Fitting a nanobody to a DUF370 protein

A phenylalanine on a helix sits at the centre of this site, with nanobody side chains gathered around its ring. It belongs to our target, a DUF370 domain-containing protein from Natranaerobius. Every structure here is computed, and every gain, loss or lack of change is an estimate rather than a measurement.

The target sequence is: MFVHIGDNIVLPIKEIVGIFDISVLEDKATRDFLKISEEEGFVKNNKYDNRERSFVLTGQNIYFSPITSVTLKKRIEKIYNQQDGDLFEQEEEDEIDNT

The starting nanobody is: QVQLQESGGGLVQAGGSLRLSCAASGRDFRIVIMGWFRQAPGKEREFVAAVLWLGGRTYNADSVKGRFTISRDNAKNTVSLQMNSLKPEDTAVYYCAALVILPGEDKLKAYWGQGTQVTVSS

Numbering runs sequentially along each chain, without an antibody scheme. That central residue is the target's Phe33, surrounded by the binder's Ile33, Phe37, Ala97, Leu99, Ala110 and Trp112. To one side, CDR2 and the framework meet target Phe42 and the Gly59 to Asn61 loop. Elsewhere, CDR1 and CDR3 cover the target's strand residues Phe20 and Leu57. Each candidate carries one or more swaps in the binder and is compared with the reference, the best design so far.

When it comes to L99F, in CDR3, predicted binding gets worse. Leu99 rests on the target's Phe33. The phenylalanine keeps that contact and also reaches target Thr30, Leu34, Phe55 and Ile62, while binder Leu108 comes off target Leu57. The ring touches more, but it may crowd the space and unsettle the loop.

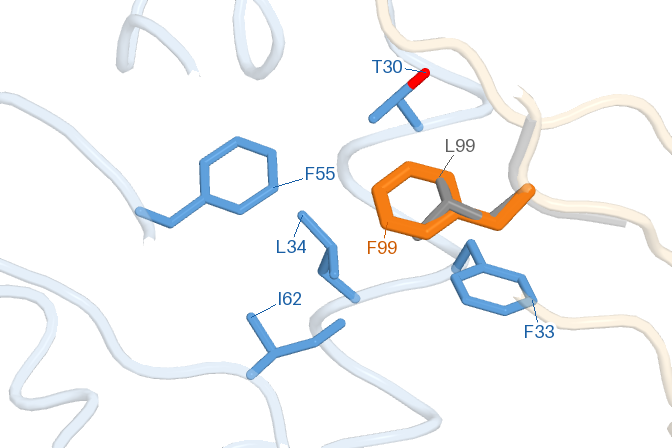
L99F is shown with target Thr30, Phe33, Leu34, Phe55 and Ile62, with the old side chain gray, the new one orange and the target's residues blue. Here and below, any dashes link polar atoms that lie close in one sampled model; the text goes by what most predictions agree on, which may be fewer bonds.

Our calculations indicate that V32P, Y59L and L108Q together strongly disfavor complex formation. In the reference, Val32 in CDR1 and Leu108 in CDR3 lie against target Leu57, and Leu108 also meets Phe20. Tyr59 in CDR2 leans on target Phe42 and hydrogen bonds to the backbone of Gln60. The candidate has no reliable docked structure. A constrained backbone, a missing hydroxyl or a polar amide on an oily patch could each be responsible.

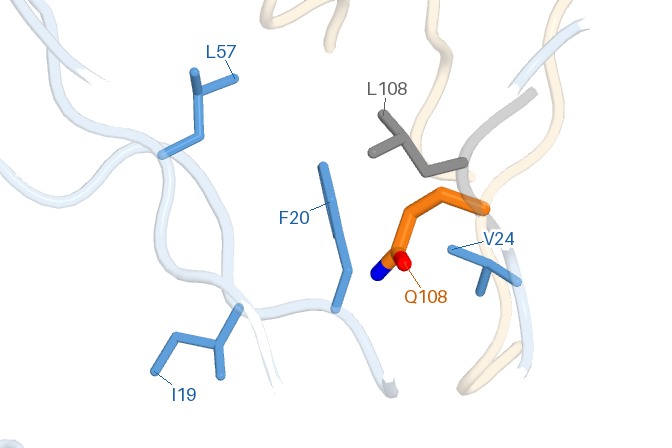
L108Q is shown with target Ile19, Phe20, Val24 and Leu57.

The V32L candidate is predicted to bind neither more strongly nor more weakly than the reference. The longer side chain stays on target Leu57 and extends to Phe20, while binder Leu108 trades target Leu57 for Val24. This looks like a redistribution of hydrophobic contact with no net benefit, and we keep valine.

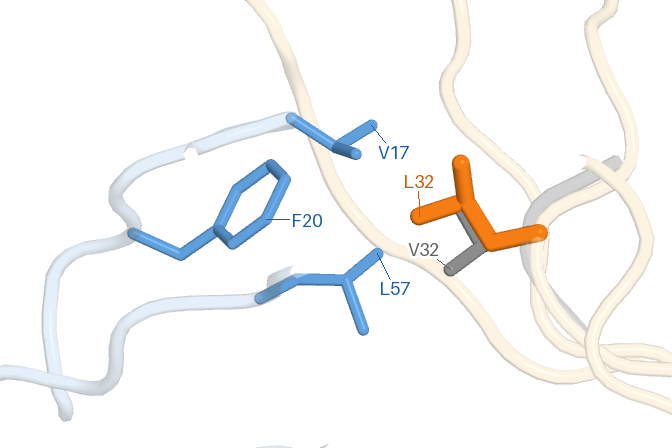
V32L is shown with target Val17, Phe20 and Leu57.

Per the model, combining V32P, L54F and A97I probably lowers affinity sharply. Val32 normally meets target Leu57, Leu54 in CDR2 grazes Val17 and Gly59, and Ala97 in CDR3 sits against the target's Phe33. No dependable arrangement of the complex emerges. Proline at 32 now appears in two large losses, which makes it suspect, though isoleucine could equally be too bulky for the alanine's place.

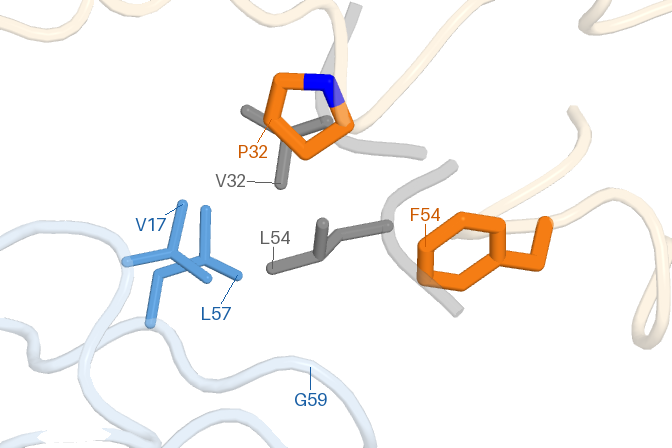
V32P and L54F are shown with target Val17, Leu57 and Gly59.

With L99I, I101P and E105D, all in CDR3, predicted binding gets much worse. Leu99 and Ile101 cover the target's Phe33 and Phe20 respectively, whereas Glu105 has no lasting contact. The model cannot place this candidate with confidence. Branching near the backbone at 99 or proline at 101 might distort the loop, but the effects cannot be separated.

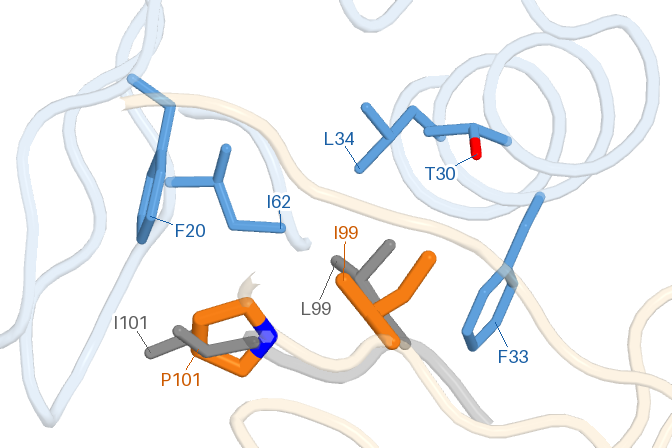
L99I and I101P are shown with target Phe20, Thr30, Phe33, Leu34 and Ile62.

The calculations indicate that R30T, I101N and K109E together work heavily against the complex. Arg30 in CDR1 only brushes target Val17, but Ile101 lies on Phe20, and Lys109 in CDR3 forms a salt bridge with Asp27. There is no trustworthy new structure to inspect. Plausibly, asparagine makes a poor partner for the aromatic ring and glutamate turns an attraction into a repulsion.

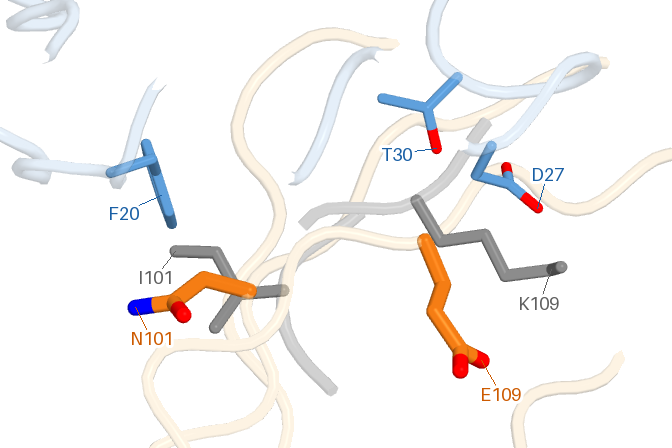
I101N and K109E are shown with target Phe20, Asp27 and Thr30.

The R57S candidate, altered in CDR2, is the stronger predicted binder. The binder's Arg57 makes only glancing contact with target Gln60, and serine makes no steady contact at all, so the contacts do not explain the gain. Perhaps a long, charged side chain at the rim costs more than it returns. This candidate becomes the reference.

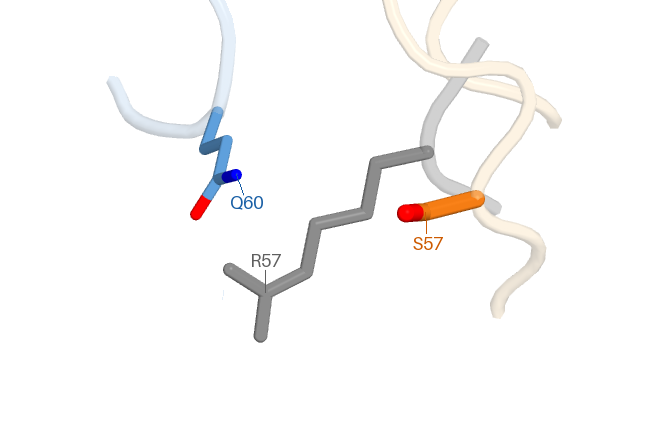
R57S is shown with target Gln60.

According to the model, A97P, K107R and L108W together probably cut affinity substantially. Among these CDR3 residues, Ala97 touches the target's Phe33, Leu108 rests on Phe20, and Lys107 skims that same ring. The candidate finds no convincing binding position. Proline may disrupt the strand leading into the loop, or tryptophan may be too large for the space.

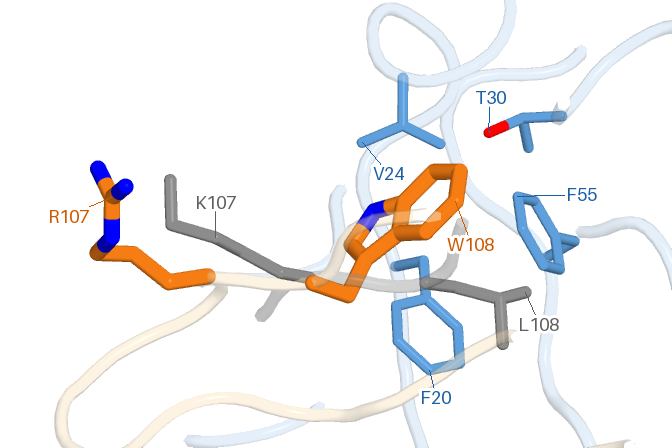
L108W and K107R are shown with target Phe20, Val24, Thr30 and Phe55.

For R30P, L54M and Y59K, predicted binding stays about where it was. Binder position 30 loses its faint touch on target Val17, and the side chain at 54 shifts from Gly59 to Val17. Lys59 lies on target Phe42 as the tyrosine did, presumably using its hydrocarbon stem. Binder Phe47 adds contact with target Ile36 and Gly41, and binder Ala50 meets Phe42. This edge seems adaptable, but the reference stands.

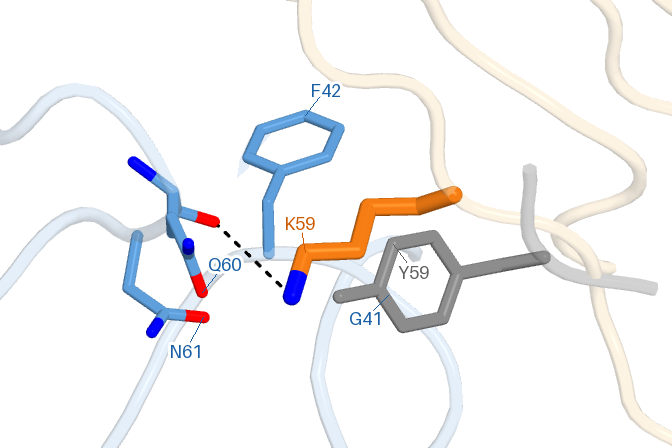
Y59K is shown with target Gly41, Phe42, Gln60 and Asn61.

Our calculations indicate that L99V strongly disfavors complex formation. Leucine reaches the target's Phe33, whereas with valine no reliable complex is obtained. This swap comes alone, so the loss belongs to position 99. With phenylalanine also worse and isoleucine part of a large loss, I infer that this spot needs leucine's particular length and shape, beyond simple hydrophobicity.

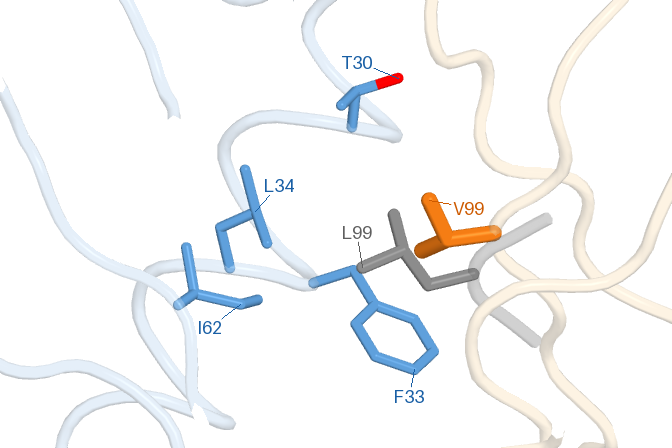
L99V is shown with target Thr30, Phe33, Leu34 and Ile62.

Built from the reference, the L52F candidate is expected to bind more strongly. Leu52 in CDR2 contacts target Phe42 and Gln60, and the phenylalanine keeps both while spreading onto Gly59 and Asn61. Binder Phe47 picks up target Ser37, although binder Ile33 lets go of Phe42. A broad, flat ring probably suits this surface, where it can lie along the loop and meet another aromatic. We carry L52F forward alongside R57S.

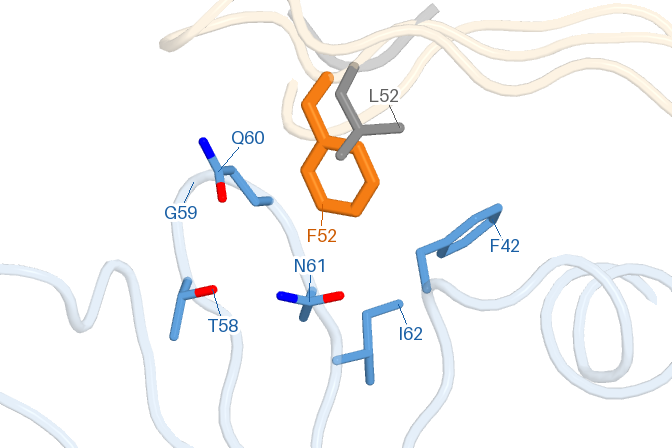
L52F is shown with target Phe42, Thr58, Gly59, Gln60, Asn61 and Ile62.

Per the model, D28N, V32A and G104L together probably boost affinity. Neither position 28 in CDR1 nor 104 in CDR3 has steady target contact before or after, and Ala32 still reaches target Leu57. Binder Ile101 now meets Leu57 as Leu108 leaves it, and binder Ala110 gains target Ala29. The smaller residue at 32 may let CDR3 settle differently, but no single swap can take the credit. All three enter the reference.

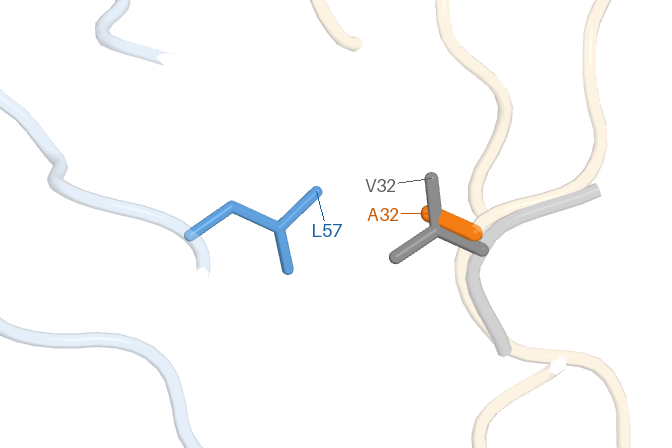
V32A is shown with target Leu57.

When F52R, Y59E and K109G are combined, predicted binding gets worse. Arg52 touches target Gln60 and hydrogen bonds to its backbone, but gives up the ring's contacts with Phe42, Gly59 and Asn61. Glu59 stays on target Phe42 without tyrosine's hydrogen bond to Gln60. Gly109 merely grazes target Thr30, and the salt bridge to Asp27 is gone. Binder Leu54 gains target Gly59, but Ile33, Phe47 and Ala110 each lose some contact. The additions apparently cannot repay these losses.

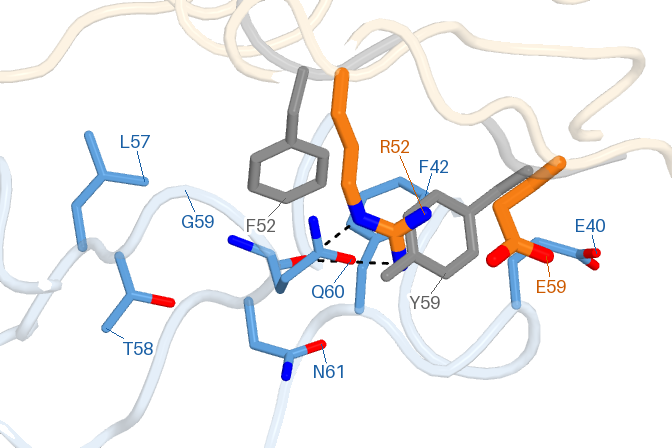
F52R and Y59E are shown with target Glu40, Phe42, Leu57, Thr58, Gly59, Gln60 and Asn61.

The calculations indicate that A98G, I101F and K109I, all in CDR3, disfavor complex formation. Position 98 brushes the target's Phe33 either way. Phe101 keeps target Phe20 but loses Leu57, as does binder Ala32, while binder Phe52 reaches Leu57 and Leu108 finds Phe55. Ile109 touches target Asp27 but cannot pair with its charge. The missing salt bridge, the altered packing or a looser glycine backbone could each contribute.

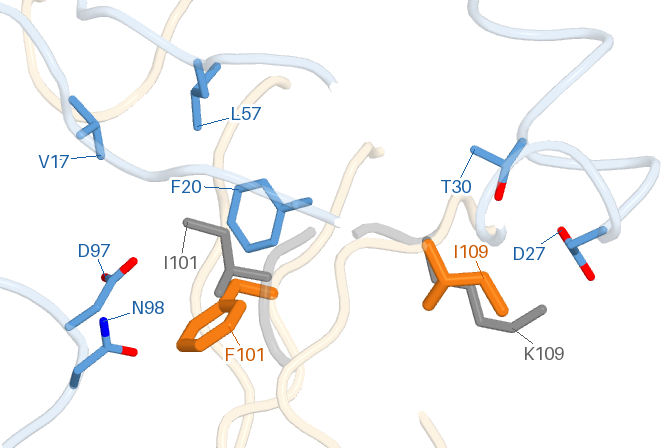
I101F and K109I are shown with target Val17, Phe20, Asp27, Thr30, Leu57, Asp97 and Asn98.

The candidate carrying I31A, G55T and K107P is predicted to bind about as well as the reference. Position 31 in CDR1 stays clear of the target, and 107 still skims Phe20. In CDR2, Thr55 turns a slight touch on target Gly59 into packing and a hydrogen bond to its backbone. Binder Phe52 gains target Leu57 and Leu108 gains Phe55, but Ala32 and Ile101 leave Leu57, and binder Asp106 loses its salt bridge to Lys73. The changes seem to cancel, so none is kept.

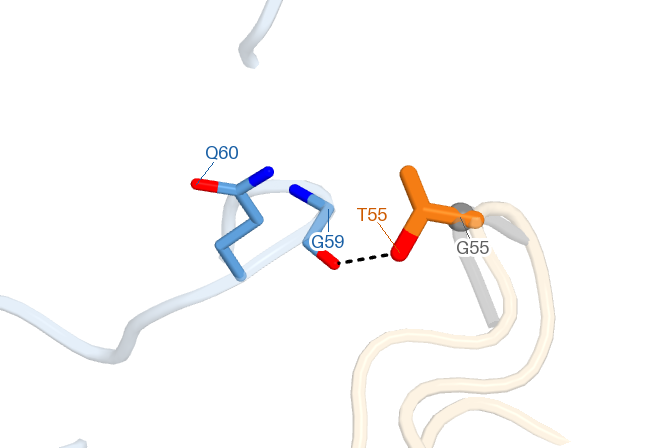
G55T is shown with target Gly59 and Gln60.

Per the model, R30N probably does not alter affinity. The binder's Arg30 hardly reaches target Val17, and asparagine has no persistent contact. This CDR1 side chain seems to contribute little, and the reference is unchanged.

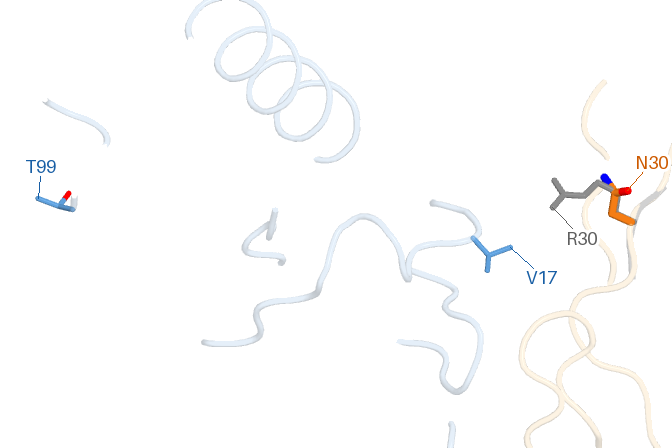
R30N is shown with target Val17 and Thr99.

The best design overall carries D28N, V32A, L52F, R57S and G104L. It is predicted to bind far better than the starting nanobody, and its interface is modelled with confidence.

Its sequence is: QVQLQESGGGLVQAGGSLRLSCAASGRNFRIAIMGWFRQAPGKEREFVAAVFWLGGSTYNADSVKGRFTISRDNAKNTVSLQMNSLKPEDTAVYYCAALVILPLEDKLKAYWGQGTQVTVSS

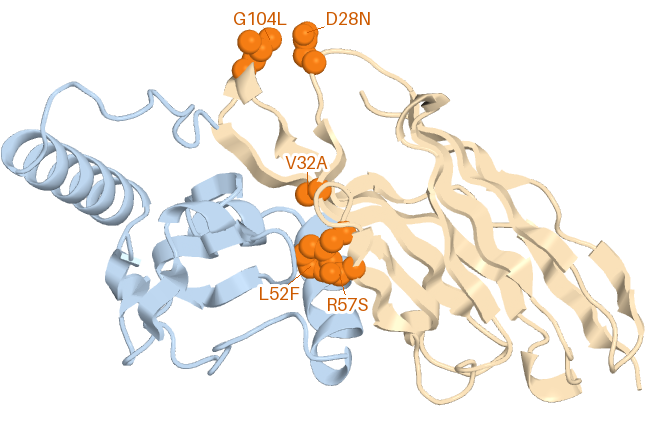
The whole final complex is shown with the target pale blue, the binder pale orange and the side chains that differ from the start as orange spheres.

For this target, the predictions favor a closely fitted hydrophobic cradle around its Phe33, made from the binder's Ile33, Phe37, Ala97, Leu99, Ala110 and Trp112. Leu99 is the best tested of these, and both a ring and a shorter branched chain do worse there. Binder Ala110 and Trp112 also hydrogen bond to target Thr30 and Ala29. Over target Phe20 and Leu57, the predictions favor aliphatic side chains: Ile101, Leu108 and a residue at 32 that can be as small as alanine. Around target Phe42 and the Gly59 to Asn61 loop, they favor phenylalanine at binder 52, supported by Phe47 and Tyr59, with serine preferred over arginine at 57.

Binder Lys109 opposite target Asp27 looks worth keeping, though it is only ever replaced alongside other swaps, whereas the bridge from binder Asp106 to target Lys73 can disappear without a net predicted loss. With the same caution about combined swaps, the predictions argue against proline at binder 32, 97 or 101, and against polar or bulky replacements at 101 and 108. Throughout, they favor side chains that fit their space over those that simply touch more of the target.